A tryptophan sat on a loop of our target, right beside an aspartate, offering its broad aromatic face at a site rich in charged side chains. The target was a NACHT, LRR and PYD domains-containing protein 3-like sequence, possibly a single domain, from Elasmobranchii, the sharks and rays.

The target sequence: MDSDEHVRILQSLSDQLGRNELGDSGVKLVSAALGNPDCKIQELGLWDNDLTDSCTDYLSTALSTNRSLTELNLGKNKLGDSGVKLLSAALRNPDCKIQKLHLDDVGLTDSCTEDLVSALSTNRSLTDLNLGLNSFTDRSVPALRSLILTRRSLKRIWLMGNRFSSNGKRHVESLRESRPGLSVGV

The starting design, a helical minibinder of 67 residues: MSKMQKLMLKIAKEKSKKYGKEIEKETNQYVEYLFEDDPDFVKFYEALGDDEEKAEEFIDELIEKLK

In silico complex, binder last:
Amino acid sequence: MDSDEHVRILQSLSDQLGRNELGDSGVKLVSAALGNPDCKIQELGLWDNDLTDSCTDYLSTALSTNRSLTELNLGKNKLGDSGVKLLSAALRNPDCKIQKLHLDDVGLTDSCTEDLVSALSTNRSLTDLNLGLNSFTDRSVPALRSLILTRRSLKRIWLMGNRFSSNGKRHVESLRESRPGLSVGV
Amino acid sequence: MSKMQKLMLKIAKEKSKKYGKEIEKETNQYVEYLFEDDPDFVKFYEALGDDEEKAEEFIDELIEKLK
Repeated sequence: MDSDEHVRILQSLSDQLGRNELGDSGVKLVSAALGNPDCKIQELGLWDNDLTDSCTDYLSTALSTNRSLTELNLGKNKLGDSGVKLLSAALRNPDCKIQKLHLDDVGLTDSCTEDLVSALSTNRSLTDLNLGLNSFTDRSVPALRSLILTRRSLKRIWLMGNRFSSNGKRHVESLRESRPGLSVGV
Repeated sequence: MSKMQKLMLKIAKEKSKKYGKEIEKETNQYVEYLFEDDPDFVKFYEALGDDEEKAEEFIDELIEKLK
């Protein structure tokens, strides 16, 4: 099967790849399609596919070179804090087109928060970020507030189902007052 | 609202209220968020129609993450 056939097959399936137990072999095929300079895939849903950090080399390399994606869903996979490293080069690229990023329920902890802020420090494309159902605590609130206040393109952030106290939630929610039009879920 | 969205909101209310108002609120809000802004989730679950067992399975997992 040649690379053009791989791209055509993946483009026909891109909206239905969630909950498919794609595995390492499937991620390798997806990564080959994304890494193709002629790739036209704009929306890629890999939600609930048993992805772990074992496949991160293929996907991170492809994402660092891809310039077609505007939406990426990696939710409900056991990526761990390595999920932030997976995306770092792609998000830092000034030609990055990713607008919507779902990293809900992927096992993130406070250990990745500085890496997340760093990866997004120059990004101008991201408008929607889902970080729900992870394990962030109040320790991450100052960094998350700083991220939201400095990333003016970011219009929606979901942080529901983390481990914030009521006080931590109020500090995050107060960002609505500083950023008119910001949608925050916590 | 689709049949699946109505079903999930009904199940979410029924199963979450015993854990208190905060869990009930968070469960309902997360379901509404997914139907509004997660096209992969929506395509998968709406294709199931009104499959109550699959809806209950999802809501049970969500509540376990939120409590």

Every structure and outcome here was computed rather than measured, and real binding may differ.

At the outset, binder helix 2 lay against the target's Trp158 and Met160, helix 3 covered that loop tryptophan, Trp47, and helix 4 met the target's Leu133 and Asp105. Each variant was made from the best design so far, which I'll call the parent.

## Variant 1: E53D

E53D gave a worse predicted binder. The binder's Glu53, on helix 4, had no lasting contact with the target, and the aspartate variant could not be placed reliably, so contacts did not explain the loss. Aspartate generally suits a helix less well than glutamate, which may have mattered. The edit was dropped.

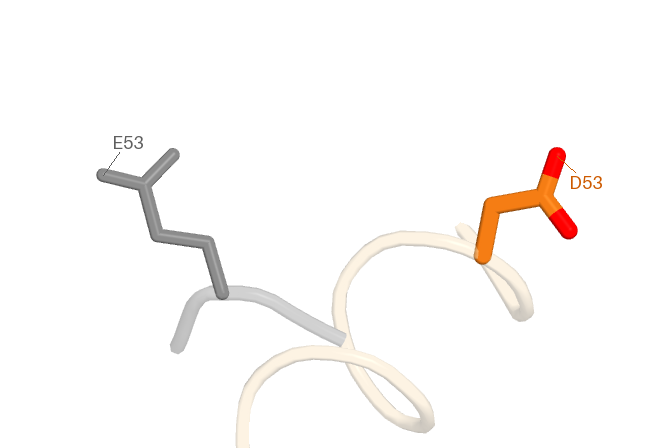
E53D laid onto the parent's pose, with the old side chain gray and the new one orange; target residues, blue in close-ups, were too distant to draw. Here and below, any dashes link polar atoms that lie close in one sampled model; a bond that most other predictions lack is treated as absent in the text.

## Variant 2: Q29A

In the Q29A mutant, predicted binding was preserved. On binder helix 2, Gln29 had only grazed the target's Met160. Alanine settled against that methionine, and the binder's Tyr30 gained contact with the target's Trp158. The glutamine's amide seemed dispensable, but the closer packing brought no clear benefit, and the parent stayed.

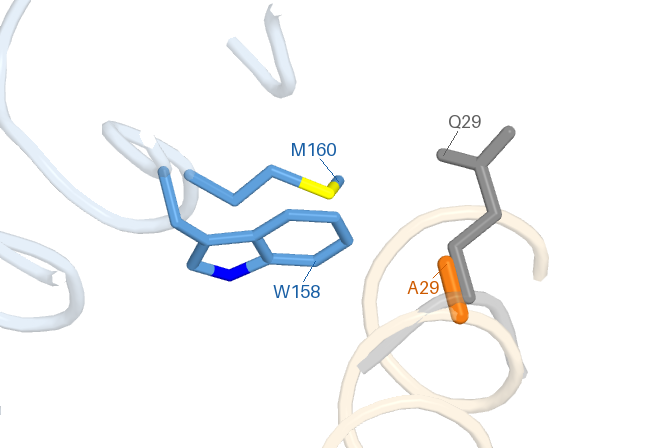
Q29A, with the target's Trp158 and Met160.

## Variant 3: Y45F and E61Y

The binder with Y45F and E61Y was a comparable hit to the parent, as modelled. Its Tyr45, on helix 3, had hydrogen-bonded to the target's Arg19 and leaned on Trp47, while its Glu61, on helix 4, had formed a salt bridge with the target's Lys76. The edits removed the hydroxyl and the charge involved, but the variant's pose was too uncertain to say whether anything replaced them. Neither edit was kept.

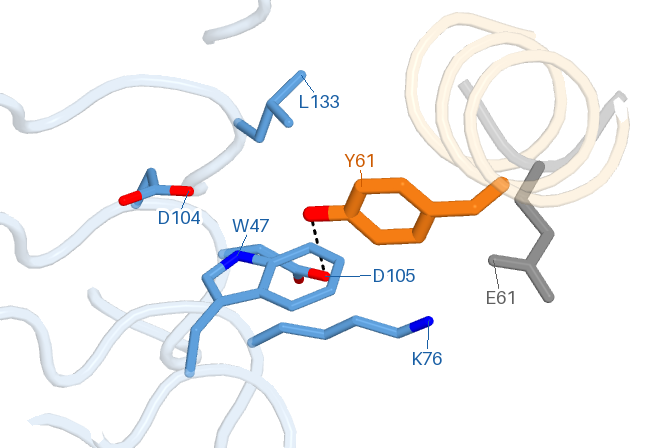
E61Y, with the target's Trp47, Lys76, Asp104, Asp105 and Leu133.

## Variant 4: L66I

L66I against the parent was a tie in predicted binding. Near the end of binder helix 4, Leu66 had rested on the target's Leu133. Isoleucine, which branches closer to the backbone, only brushed the target's Leu133, Gly161 and Arg163. Meanwhile the binder's Glu26 gained a hydrogen bond to the Gly161 backbone, perhaps offsetting the looser fit. Leucine stayed.

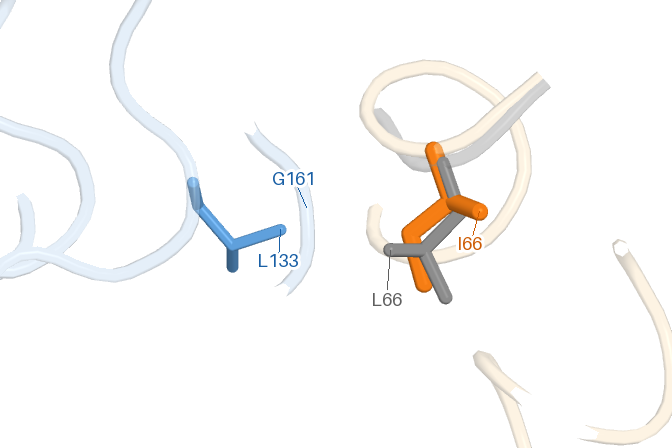
L66I, with the target's Leu133 and Gly161.

## Variant 5: D38N

With D38N applied, binding was predicted to be enhanced. The binder's Asp38, in the loop between helices 2 and 3, had hydrogen-bonded to the target's Asn73, but it had also held a negative charge near the target's Asp104. Asparagine, similar in shape and neutral, kept the bond, so relief of that repulsion was the likely benefit.

Elsewhere, the binder's Asp40 gained packing against the target's Gly18 and Gly45, and the target's Trp47 lost the binder's Phe44 as a partner but gained Phe58. This variant became the parent.

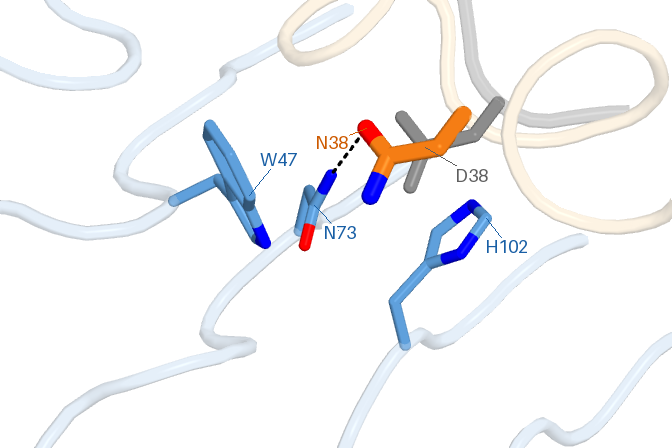
D38N, with the target's Trp47, Asn73 and His102.

## Variant 6: E22N

E22N was expected to leave the strength of the complex unchanged. Glu22, on binder helix 2, had formed a salt bridge with the target's Lys169, whereas asparagine found no regular partner. Exposed salt bridges often contribute little because water competes for both charges, and that may have applied here. The edit was not carried forward.

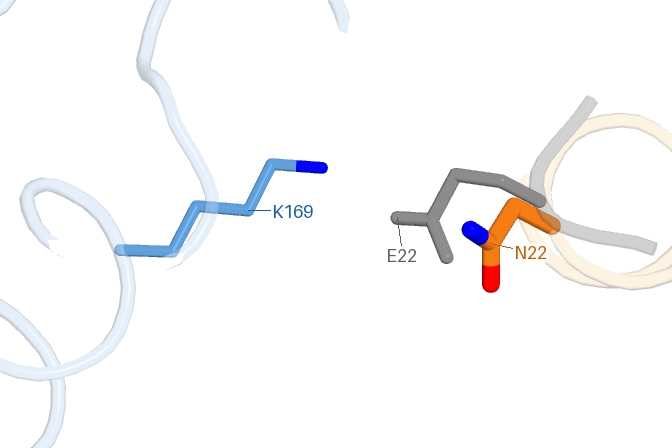
E22N, with the target's Lys169.

## Variant 7: Y30E

Y30E gave a far worse predicted binder. Tyr30, on binder helix 2, had hydrogen-bonded to the target's Asp104 while lying against both that residue and Leu133. With glutamate, no dependable pose emerged. I would infer a double penalty: the ring was gone, and a negative charge had arrived beside an aspartate. Tyrosine was retained.

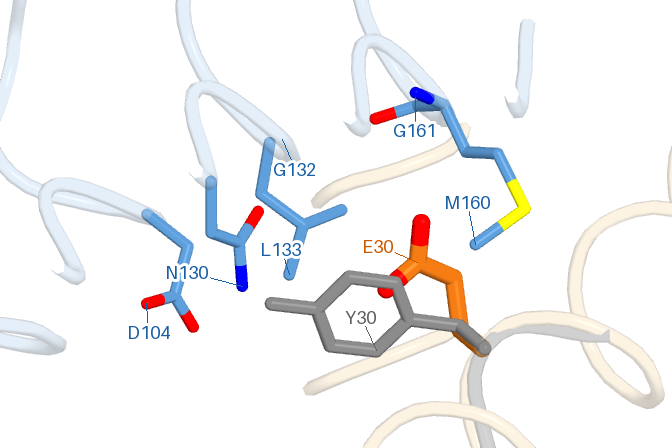
Y30E laid onto the parent's pose, with target residues including Asp104, Asn130, Leu133 and Met160.

## Variant 8: F58I

In the F58I mutant, computed binding was greatly diminished. From binder helix 4, Phe58 had pressed against the target's Trp47, and the isoleucine variant had no trustworthy placement. Both side chains are hydrophobic, so the phenylalanine's reach and flat face probably mattered, whether for meeting the tryptophan or for supporting the binder's own fold. The parent stood.

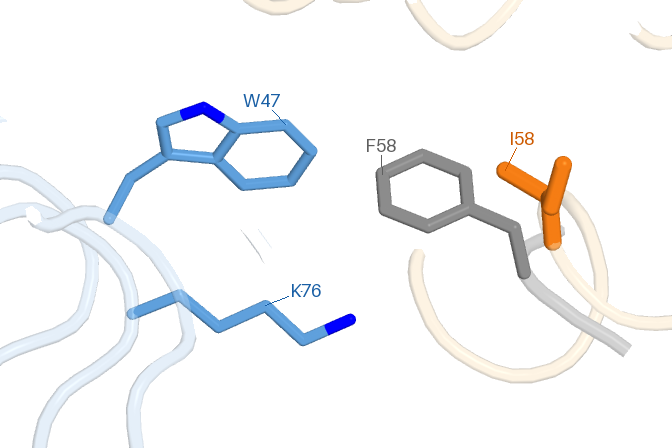
F58I, with the target's Trp47 and Lys76.

## Variant 9: Q29E

The binder with Q29E was predicted to be about as strong a hit as the parent. In this parent, Gln29 on helix 2 lay against the target's Met160, and glutamate did the same. Recall that alanine had managed it too, which suggested a contact with little need for a particular length or charge. Glutamine stayed.

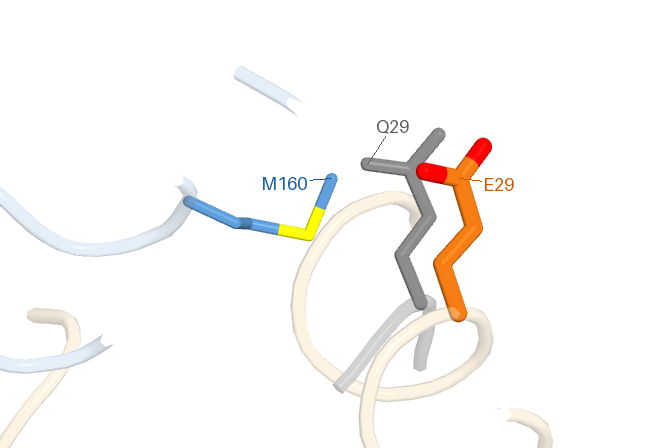
Q29E, with the target's Met160.

## Variant 10: L34D

For L34D against the parent, the advantage in predicted binding went to the parent, by a wide margin. Leu34, on binder helix 2, had made no persistent target contact, and the variant's position was unresolved, so no lost contact explained this. Perhaps the leucine helped hold the binder together, in surroundings where a charge would be costly. The edit was discarded.

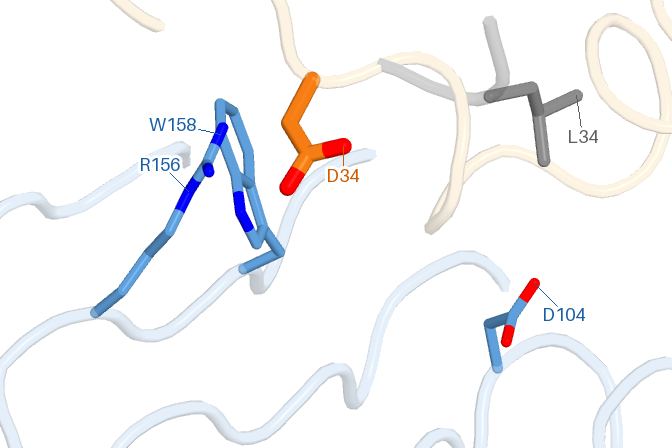
L34D laid onto the parent's pose, with the target's Asp104, Arg156 and Trp158.

## Variant 11: L34K

With L34K applied, modelled binding was sharply reduced. Again, replacing a binder leucine that had no regular target partner left the pose uncertain. Opposite charges had now fared alike, and lysine is comfortable in helices, so the loss of hydrophobic packing within the binder seemed the simplest reading. Leu34 remained.

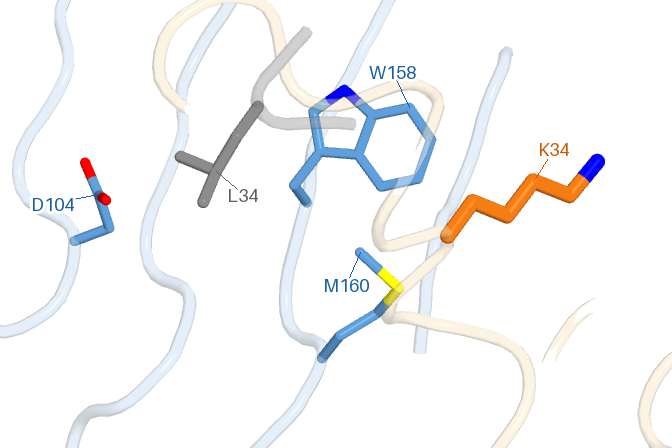
L34K laid onto the parent's pose, with the target's Asp104, Trp158 and Met160.

## Variant 12: P39K and D40E

Together, P39K and D40E were expected to strengthen the complex. At the start of binder helix 3, Pro39 had scarcely reached the target's Glu71, whereas lysine formed salt bridges with both Glu43 and Glu71.

Next door, the binder's Asp40 had touched the target's Gly18, Gly45 and Trp47 and hydrogen-bonded to Asn73. The longer glutamate kept all but the Gly18 contact and added a hydrogen bond to the Gly45 backbone. Matching charges and extra reach could each have helped, but the edits came together, so I can't divide the credit. Both entered the parent.

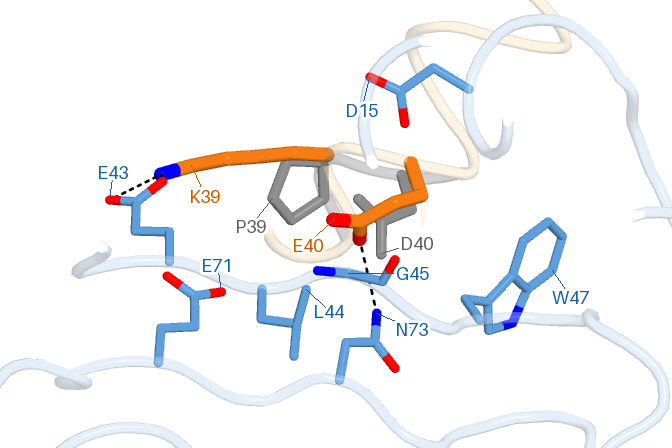
P39K and D40E, with target residues including Glu43, Gly45, Trp47, Glu71 and Asn73.

## Variant 13: F44K

F44K gave a better predicted binder. Phe44, on binder helix 3, had lost its hold on the target's Trp47 when D38N came in, and now merely skimmed Gly18. Lysine formed a salt bridge with the target's Asp48, plausibly turning an underused position into a useful one. The binder's Tyr33 also gained packing against the target's His102, although its Lys39 lost the bridge to Glu71. This became the parent.

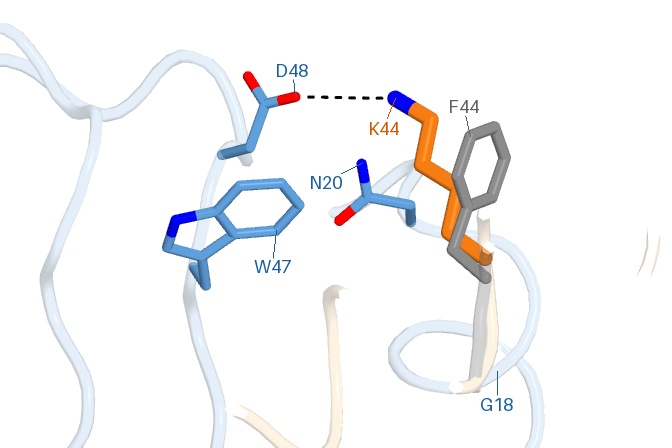
F44K, with the target's Gly18, Asn20, Trp47 and Asp48.

## Variant 14: D37A

In the D37A mutant, computed binding was preserved. Asp37, at the end of binder helix 2, had formed a salt bridge with the target's Arg156, while alanine made only glancing contact with the target's Glu71 and His102. The binder's Lys39 regained its bridge to Glu71, and its Glu26 lost packing against the target's Met160. Gains and losses may have cancelled, and aspartate stayed.

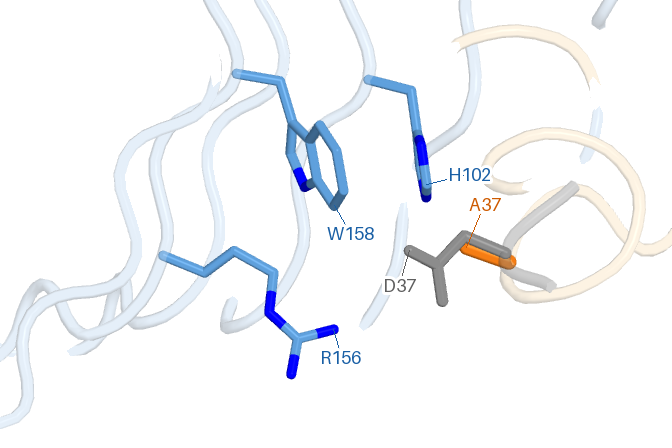
D37A, with the target's His102, Arg156 and Trp158.

## Variant 15: T27L

The binder with T27L was a stronger predicted hit than the parent. Neither threonine nor leucine at this helix 2 position held any steady contact with the target, so the effect was presumably indirect. Leucine favors helices more than threonine does, and it may have steadied or shifted this one.

The binder's Lys25 gained a salt bridge with the target's Glu173, and its Glu26 a hydrogen bond to the backbone of the target's Gly161. Against that, the binder's Asp37 came near the like-charged target Asp128, its Tyr33 lost a hydrogen bond to the target's Asn130, and its Leu62 left the target's Leu133. The edit was kept.

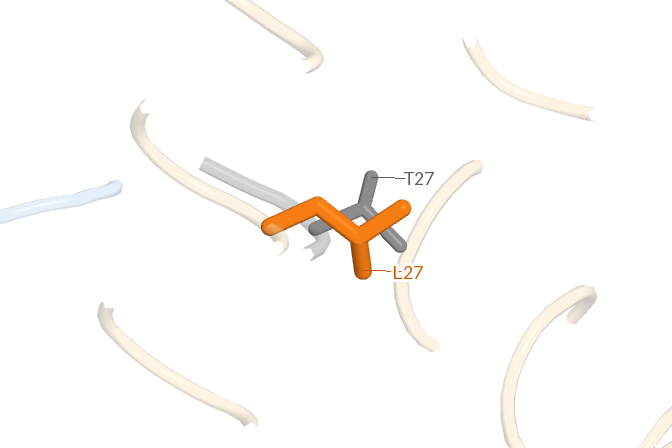
T27L, with no target residue close enough to draw.

## The resulting design

The best design overall carried T27L, D38N, P39K, D40E and F44K. It was predicted to bind far better than the start, with a confidently modelled interface.

Its sequence: MSKMQKLMLKIAKEKSKKYGKEIEKELNQYVEYLFEDNKEFVKKYEALGDDEEKAEEFIDELIEKLK

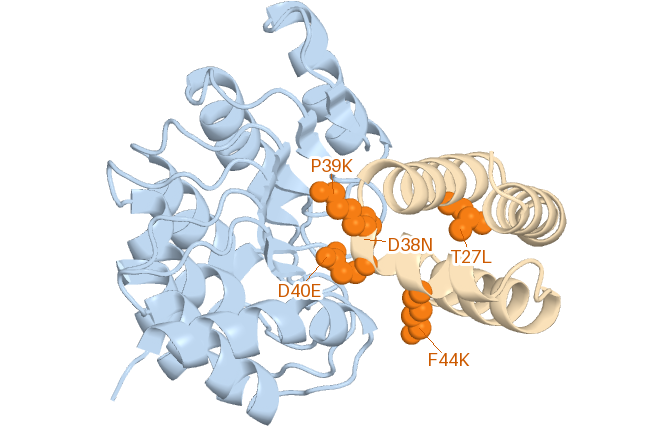
The whole final complex, with the target pale blue, the binder pale orange and the side chains that differ from the start as orange spheres.

So what did this target want? The predictions favored an aromatic center, with the binder's Phe41 and Phe58 against the target's Trp47, its Tyr30 on the target's Asp104, Leu133 and Met160, and its Tyr33 across the target's His102, Asp104, Asn130 and Trp158. Of these binder residues, only Tyr30 and Phe58 were tested, each with a single replacement.

Around that center, they favored side chains suited to the target's acidic surface: a neutral hydrogen-bonding residue at binder position 38, and lysines at 39 and 44 facing the target's Glu43, Glu71 and Asp48, with Lys39 tested only alongside Glu40. They also favored leucine at binder positions 27 and 34, probably to support the fold, while 22, 29, 37 and 66 tolerated the edits tried.

The choices to avoid, by these predictions, were an acid at binder position 30 or 38 near the target's Asp104, a charge of either sign at 34, aspartate at 53, and trading the ring at 58 for a smaller, branched side chain.